Redesigning a minibinder against a universal stress protein

The target is a universal stress protein from Roseobacteraceae.

Target sequence: MEVMTKTVLCAIDGSLHDQEAIRLSVAIAAGMDAKLNLLAVDHVNFDGRSAPVHELGHQKVQELLTKSRDIAIEAGCPDPRMTAVAGRDIARAILNYAEEQHVDHIVLGTGEKMFVERLLIGSVSHDVVLGAHCGVSVAR

Starting binder sequence: MITFEISENENGDLKLRVKFEDDDGQPLFEIYLTKKDKDLDELLEQALRIIKQIKKVYGGKISGNIIIR

Modelled complex:
């Protein structure tokens, strides 16, 4: 019998939805006896001729992760992990990281705005739900 | 209210969608659970452990019956 610590991955983007997503992820991690990993995805634009352009950059990514860690601790998570990745497609970056690290559950912040976000930018939760091979939760 | 929706994907893996609504019927969040080659009992046990923790955190905002479809 192999004993492995499960991992819940909570993707954060600096929006108002982060707080509810983090609170939900703490509850899910507790229910699964899992560690919580807070993931920031720095969206990267790359045209093939110049250096990639990071939308957030290292400093803003670290500030976001630190704020999110504080929210998770306040919600009752004893030792949240913090991770940053960069990617040209946010949903793909989340899915690839989850598969590479054998994540057991993914949590995203988005809800009723799913229809509006599909029209403009925010189909990330929709794509993650469709593409994930582990459980996924979407917080409003 | 908590609603369970059970289905299978193309590979025969069970999928469980758990919808949480407040007392006014507004959506709070949705949880999608799946386990490869798992029977229904294991999937439901995982769901119930998660729900217990959610009820501890969200308390009176999440109450009422569980409906299975």
């Amino acid at each position: 019998m192999e004993v492995m610590t499960k991992t819940v991955l909570c993707a954060i983007d600096g929006s108002l939805h982060d707080q509810e997503a983090i609170r939900l992820s703490v509850a899910i991690a507790a229910g699964m006896d899992a560690k919580l990993n807070l993931l920031a995805v720095d969206h990267v634009n790359f045209d093939g001729r110049s250096a990639p352009v990071h939308e957030l950059g290292h400093q803003k990514v670290q500030e976001l992760l630190t704020k999110s860690r504080d929210i998770a601790i306040e919600a009752g998570c004893p030792d949240p992990r913090m991770t940053a990745v960069a990617g040209r497609d946010i949903a793909r970056a989340i899915l690839n990281y989850a598969e590479e690290q054998h994540v057991d559950h993914i949590v995203l912040g988005t809800g009723e705005k799913m229809f509006v976000e599909r029209l403009l930018i925010g189909s990330v939760s929709h794509d993650v739900v469709l593409g994930a091979h582990c459980g996924v939760s979407v917080a409003r | 209210m908590i609603t369970f929706e059970i289905s299978e994907n193309e590979n025969g893996d069970l999928k469980l969608r758990v919808k949480f609504e407040d007392d006014d019927g507004q959506p709070l969040f949705e949880i999608y659970l799946t386990k490869k080659d798992k029977d229904l009992d294991e999937l439901l046990e995982q769901a119930l452990r998660i729900i217990k923790q959610i009820k501890k955190v969200y308390g009176g905002k999440i109450s009422g019956n569980i409906i299975i479809r």

Nothing here was measured; every structure and every effect on binding is a model's prediction.

1. Binder Pro27, in a loop, only grazes target Arg140. Which way does predicted binding move with P27D? It stays about level. Asp27 also just brushes Arg140, so the opposite charges apparently never form a useful pair. The starting design remains the parent sequence, on which the next change is made.

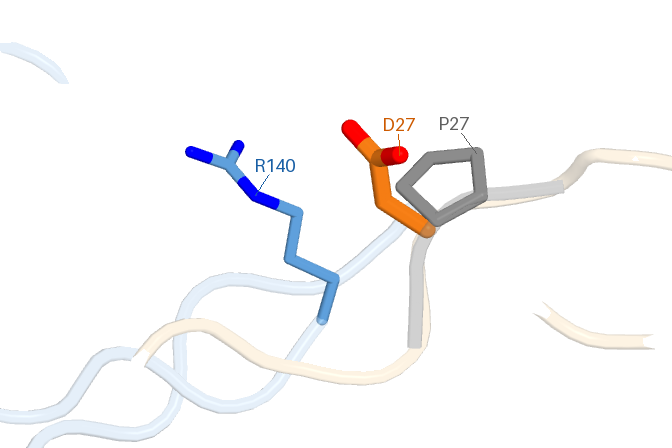
P27D beside target Arg140, with the old side chain in gray, the new one in orange and the target in blue. Here and below, any dashes link polar atoms that lie close in one sampled model; the discussion ignores those that don't recur across predictions.

2. Gln46 on the binder's helix lightly touches target Met32, and binder Lys61, in a loop, has no steady partner. Is Q46L with K61R a predicted downgrade? No, an upgrade, and both changes enter the parent sequence. Leu46 rests against Met32, while Arg61 forms a salt bridge with target Glu20, despite lying near the positive target Arg23. The hydrophobic contact, the charge pair or both could be responsible, since neither change is tried alone.

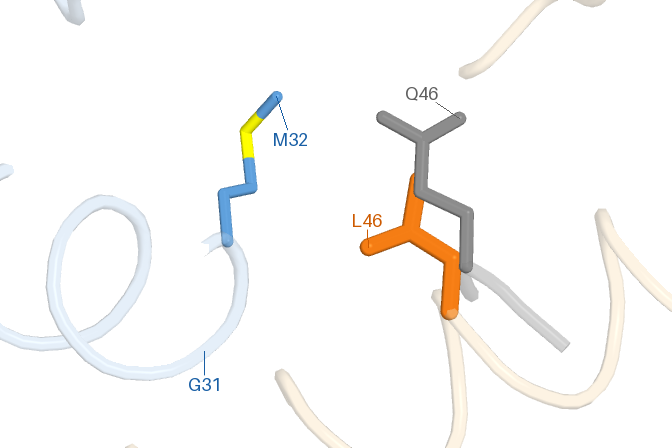
Q46L with target Gly31 and Met32.

3. Tyr58 on the binder's helix lies against target Arg23 and hydrogen bonds to target Glu20 and the backbone of Glu20 and Leu24. If we make Y58R, do we lose affinity? Yes, predicted affinity falls, and Tyr58 stays. Arg58 makes a salt bridge with Glu20, but the packing against Arg23 goes, and binder Val57 loses contacts too. A charge pair seems a poor substitute for a ring here.

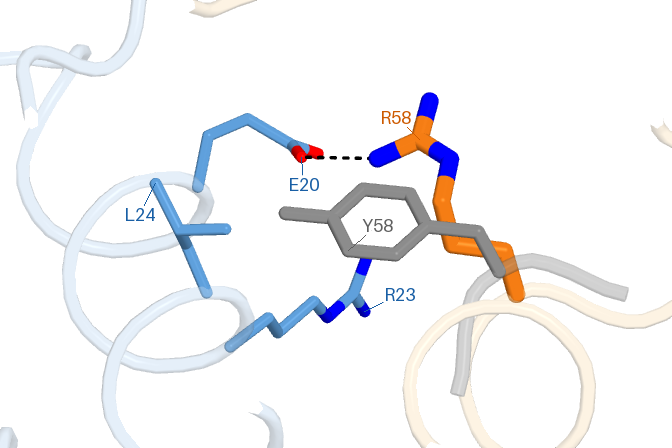
Y58R with target Glu20, Arg23 and Leu24.

4. Gln53, on the same binder helix, covers target Ala27 and Ala30, while binder Tyr58 meets target Glu20, Arg23 and Leu24. With Q53T and Y58N, would the binder hold on more firmly? No, far less firmly in the prediction, and both changes are dropped. The model cannot place this binder reliably, so there are no new contacts to read. Losing the ring may matter, as may putting a beta-branched threonine in a helix.

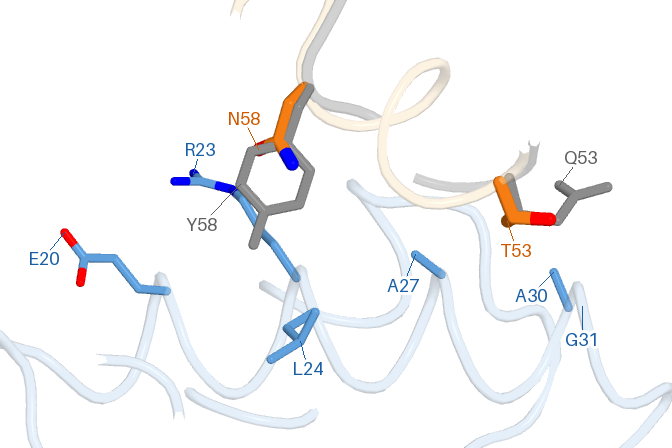
Q53T and Y58N with target Glu20, Arg23, Leu24, Ala27, Ala30 and Gly31.

5. Ile31, on the binder's third strand, touches target Ile28 and Ser137. In which direction does I31N move predicted binding? Sharply downward, so Ile31 is kept. No dependable bound arrangement emerges. A likely reason is that a polar amide is costly to bury where a hydrophobic side chain sat between the target's helix and strand.

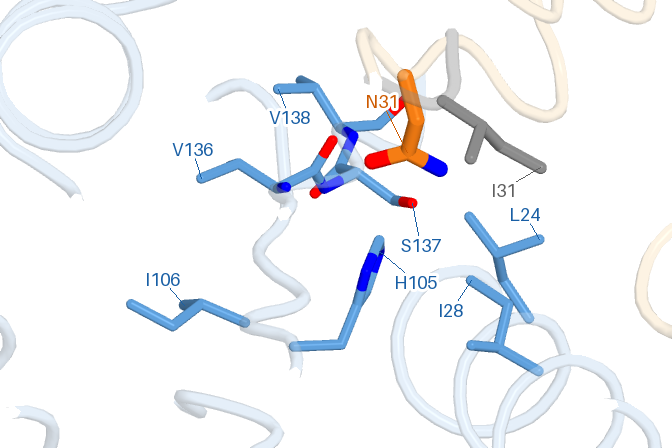
I31N, laid onto the parent's pose, among target Leu24, Ile28, His105, Ile106, Val136, Ser137 and Val138.

6. Next along the strand, binder Tyr32 leans on target Val136 and shares a backbone hydrogen bond with it. Should Y32F count as a step down? No, it is predicted to be a sideways move, and the parent sequence stands. Phe32 keeps both contacts and also touches target Val129, which suggests that the hydroxyl adds little.

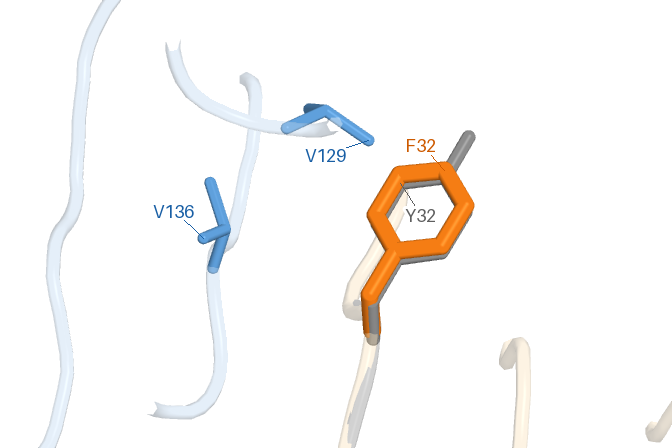
Y32F with target Val129 and Val136.

7. Binder Tyr58 still has its hydrogen bonds to target Glu20 and Leu24 and its contact with target Arg23. Does Y58F cost affinity? No, predicted affinity rises greatly, and Phe58 joins the parent sequence. The hydrogen bonds disappear, and the ring settles against both Arg23 and Leu24. This spot probably prefers a nonpolar ring, with the hydroxyl's bonds failing to repay the cost of taking it out of water.

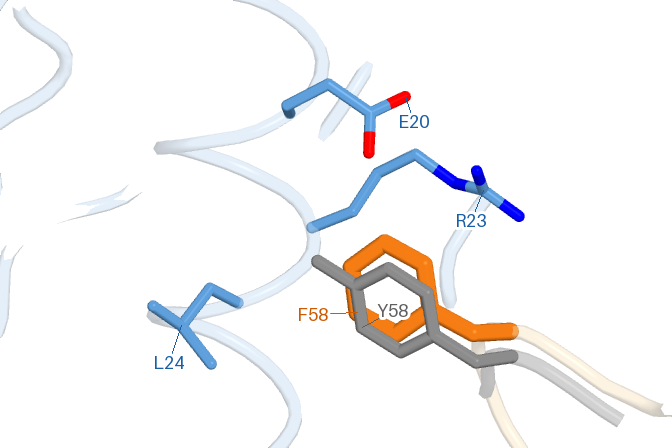
Y58F with target Glu20, Arg23 and Leu24.

8. Binder Asn11, in a loop, makes no lasting contact, and binder Tyr32 now touches target Val129 and Val136. Would N11K with Y32F give a firmer grip? No, the modelled grip is much as before, and neither change is kept. Lys11 finds no steady partner either. Phe32 holds Val136 but loses Val129, a contact that appears to matter little.

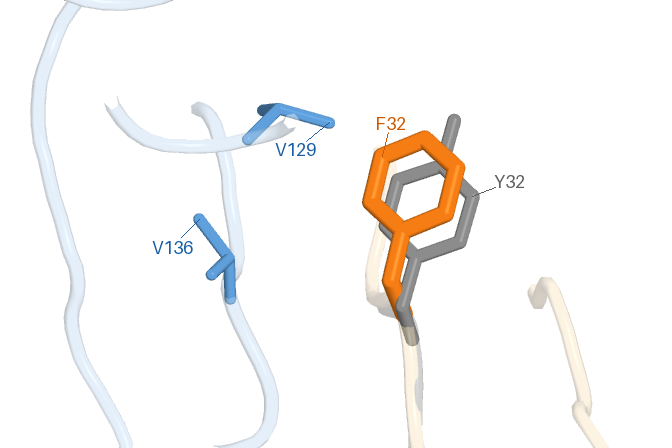
Y32F beside target Val129 and Val136.

9. Binder Thr34, in a loop, skims target Cys134 and Gly135. Val57, on the binder's helix, touches target Arg23 and Ala27, with a backbone hydrogen bond to Arg23. Where does predicted binding go with T34W and V57Q? Essentially nowhere, and the parent sequence is unchanged. Trp34 lies against target His133 and Cys134. Gln57 still touches Arg23 and bonds to the backbone of target Ala75, but both it and binder Ile54 lose Ala27. Gains and losses may cancel.

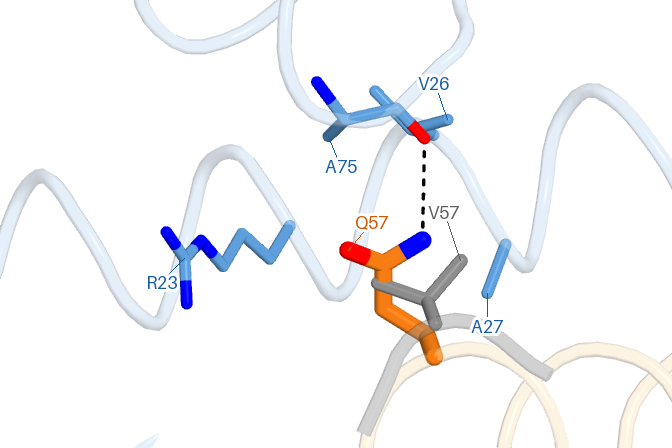
V57Q with target Arg23, Val26, Ala27 and Ala75.

10. Binder Val57 therefore remains against target Arg23 and Ala27. Is V57I a downgrade from the parent sequence? No, the two are predicted to be about equal, and valine stays. Ile57 keeps the old contacts and reaches target Val26 as well. There seems to be room for one more carbon, but little reward for it.

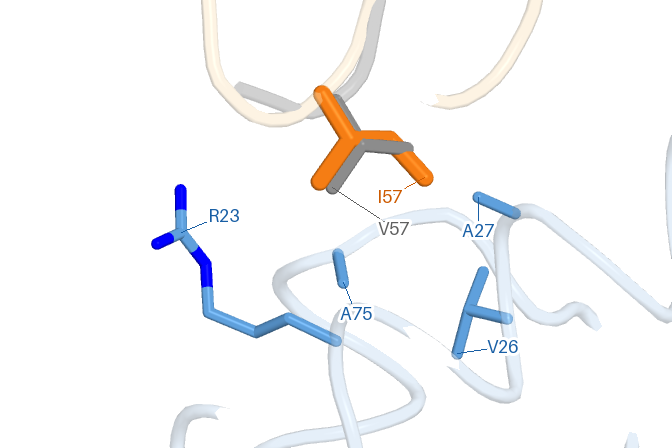
V57I with target Arg23, Val26, Ala27 and Ala75.

11. Binder Gln53 lies across target Ala27 and Ala30. If we shorten it with Q53N, do we lose affinity? No, computed affinity holds, though the change is not carried forward. Asn53 touches the same two alanines, so either amide seems able to cover this patch.

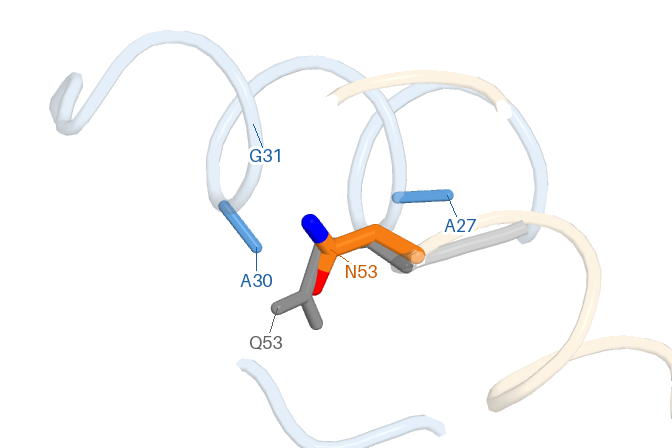
Q53N with target Ala27, Ala30 and Gly31.

12. Binder Gln26 sits in a loop with no regular target contact. Would the binder hold more tightly with Q26D? Yes, it is predicted to, and Asp26 enters the parent sequence. It has no steady partner either, so the contacts do not explain the gain. Longer-range electrostatics or an effect on the loop's shape are possibilities.

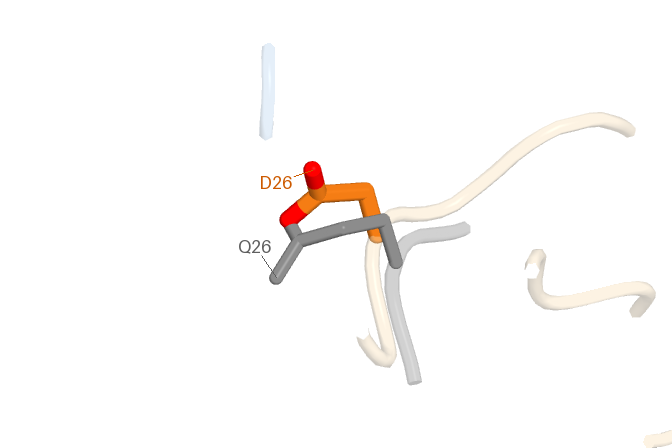
Q26D, with no target residue close enough to be drawn.

13. In this parent sequence, binder Tyr32 still meets target Val129 and Val136. Which way does Y32F move predicted binding now? It stays flat, and tyrosine is retained. Phe32 keeps both valines and the backbone bond and adds target Val116, but that extra hydrophobic contact seems worth little.

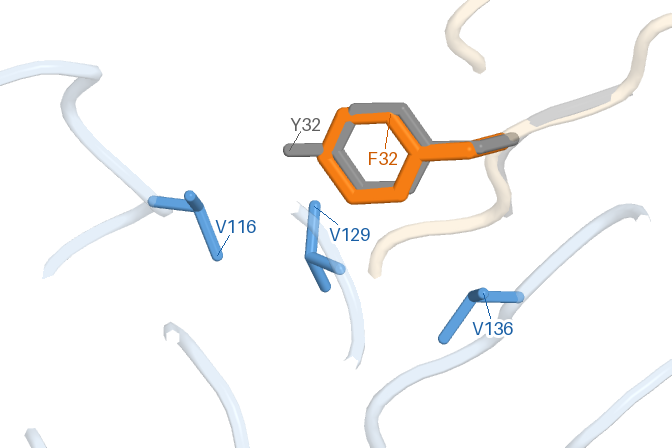
Y32F with target Val116, Val129 and Val136.

14. Y32I removes the binder's ring from target Val129 and Val136 altogether. Should we expect a downgrade? No, the prediction is roughly a lateral move, and the parent sequence stays. Ile32 touches Val129 and keeps only the backbone bond to Val136. Elsewhere, target Glu117 gains a salt bridge with binder Lys19 but also comes near the like-charged binder Glu5. Backbone pairing, common to every variant at position 32, may matter more than the ring.

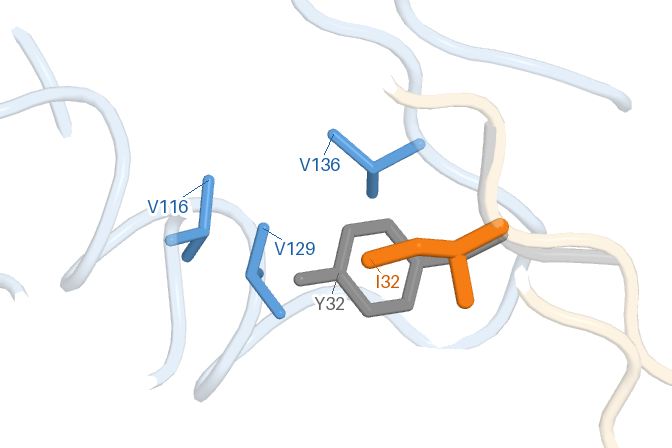
Y32I with target Val116, Val129 and Val136.

15. Ile54 on the binder's helix nestles against target Leu24 and Ala27, while binder Tyr32 covers target Val129 and Val136. If we make Y32F and I54R, does affinity suffer? Yes, predicted affinity drops steeply, and the pair is discarded. The model finds no trustworthy placement for the binder. Since Y32F alone is neutral in this parent sequence, I54R is the likely cause, presumably by forcing a long, charged side chain into a hydrophobic site.

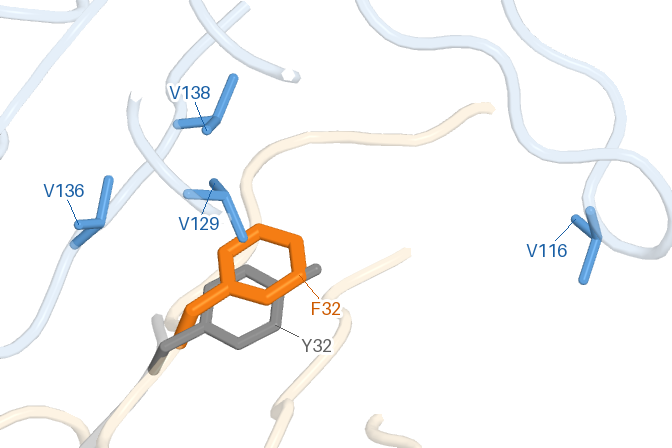
Y32F with target Val116, Val129, Val136 and Val138.

16. One helical turn earlier, binder Ile50 presses on target Ile28 and Gly31. Would I50V make the binder hold more firmly? No, the predicted hold is far weaker, and Ile50 stays. Val50 touches the same two residues, so the contacts do not account for the loss. The missing carbon may loosen a close fit, either at the interface or within the binder.

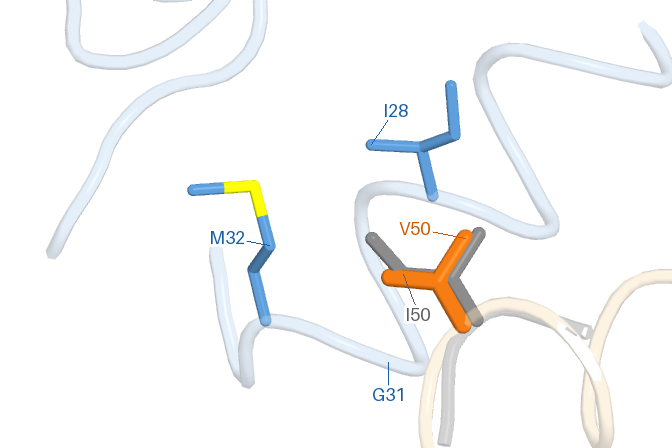
I50V with target Ile28, Gly31 and Met32.

17. Binder Val57 sits against target Arg23 and Ala27. Which direction does predicted binding take with V57F? Downward, so the change is rejected. Phe57 keeps the backbone bond to Arg23 and spreads over target Val26, Ala27 and Ala75. Meanwhile binder Ile54 loses Ala27, and target Met32 trades binder Leu46 for Ile50. The bulky ring may shift how the helix sits.

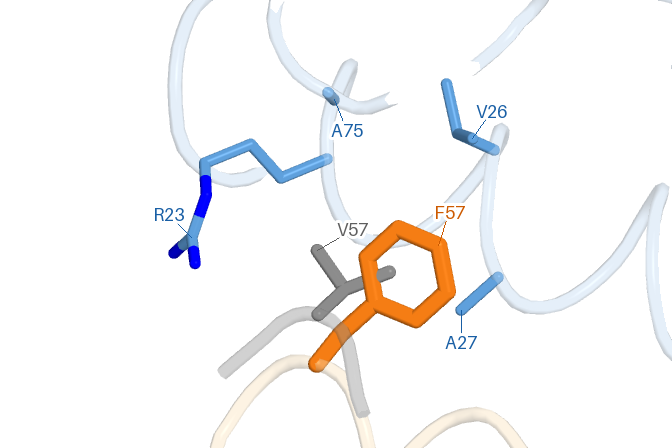
V57F with target Arg23, Val26, Ala27 and Ala75.

The best design carries Q26D, Q46L, Y58F and K61R, and is predicted to bind far better than the starting design.

Final binder sequence: MITFEISENENGDLKLRVKFEDDDGDPLFEIYLTKKDKDLDELLELALRIIKQIKKVFGGRISGNIIIR

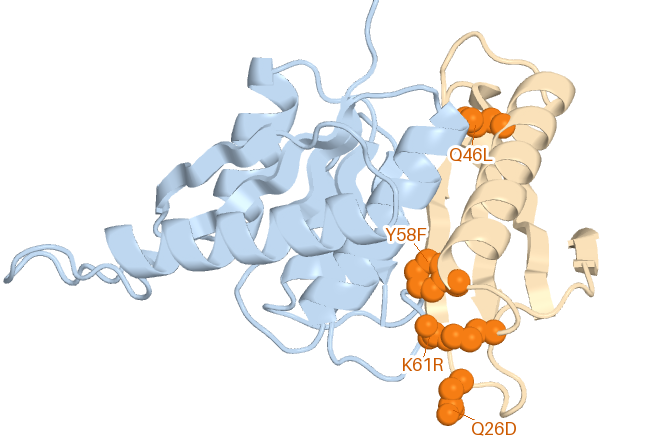
The final complex, with the target in pale blue, the binder in pale orange and the side chains that differ from the start as orange spheres.

The predictions favor a binder helix that lays closely fitting, mostly nonpolar side chains along the target helix from Arg23 to Met32. On the binder, that means phenylalanine at 58, isoleucine at 50 and 54, a modest side chain such as valine or isoleucine at 57, and glutamine or asparagine at 53. Binder Leu46 and Arg61 are favored as a pair, reaching target Met32 and Glu20 at opposite ends of this surface. Binder Asp26 is favored without a steady contact.

They also favor keeping the binder's third strand, where Leu28, Glu30 and Tyr32 pair through the backbone with target Arg140, Val138 and Val136. Binder Phe29 adds a hydrophobic contact with target Leu24, position 31 is best left as isoleucine, and position 32 accepts tyrosine, phenylalanine or isoleucine.

In the binder, the predictions argue against arginine at 54 or 58, asparagine at 31, valine at 50, phenylalanine at 57, and Thr53 combined with Asn58. Additional contacts alone do not reliably improve predicted binding; a side chain's size and polarity appear to matter more.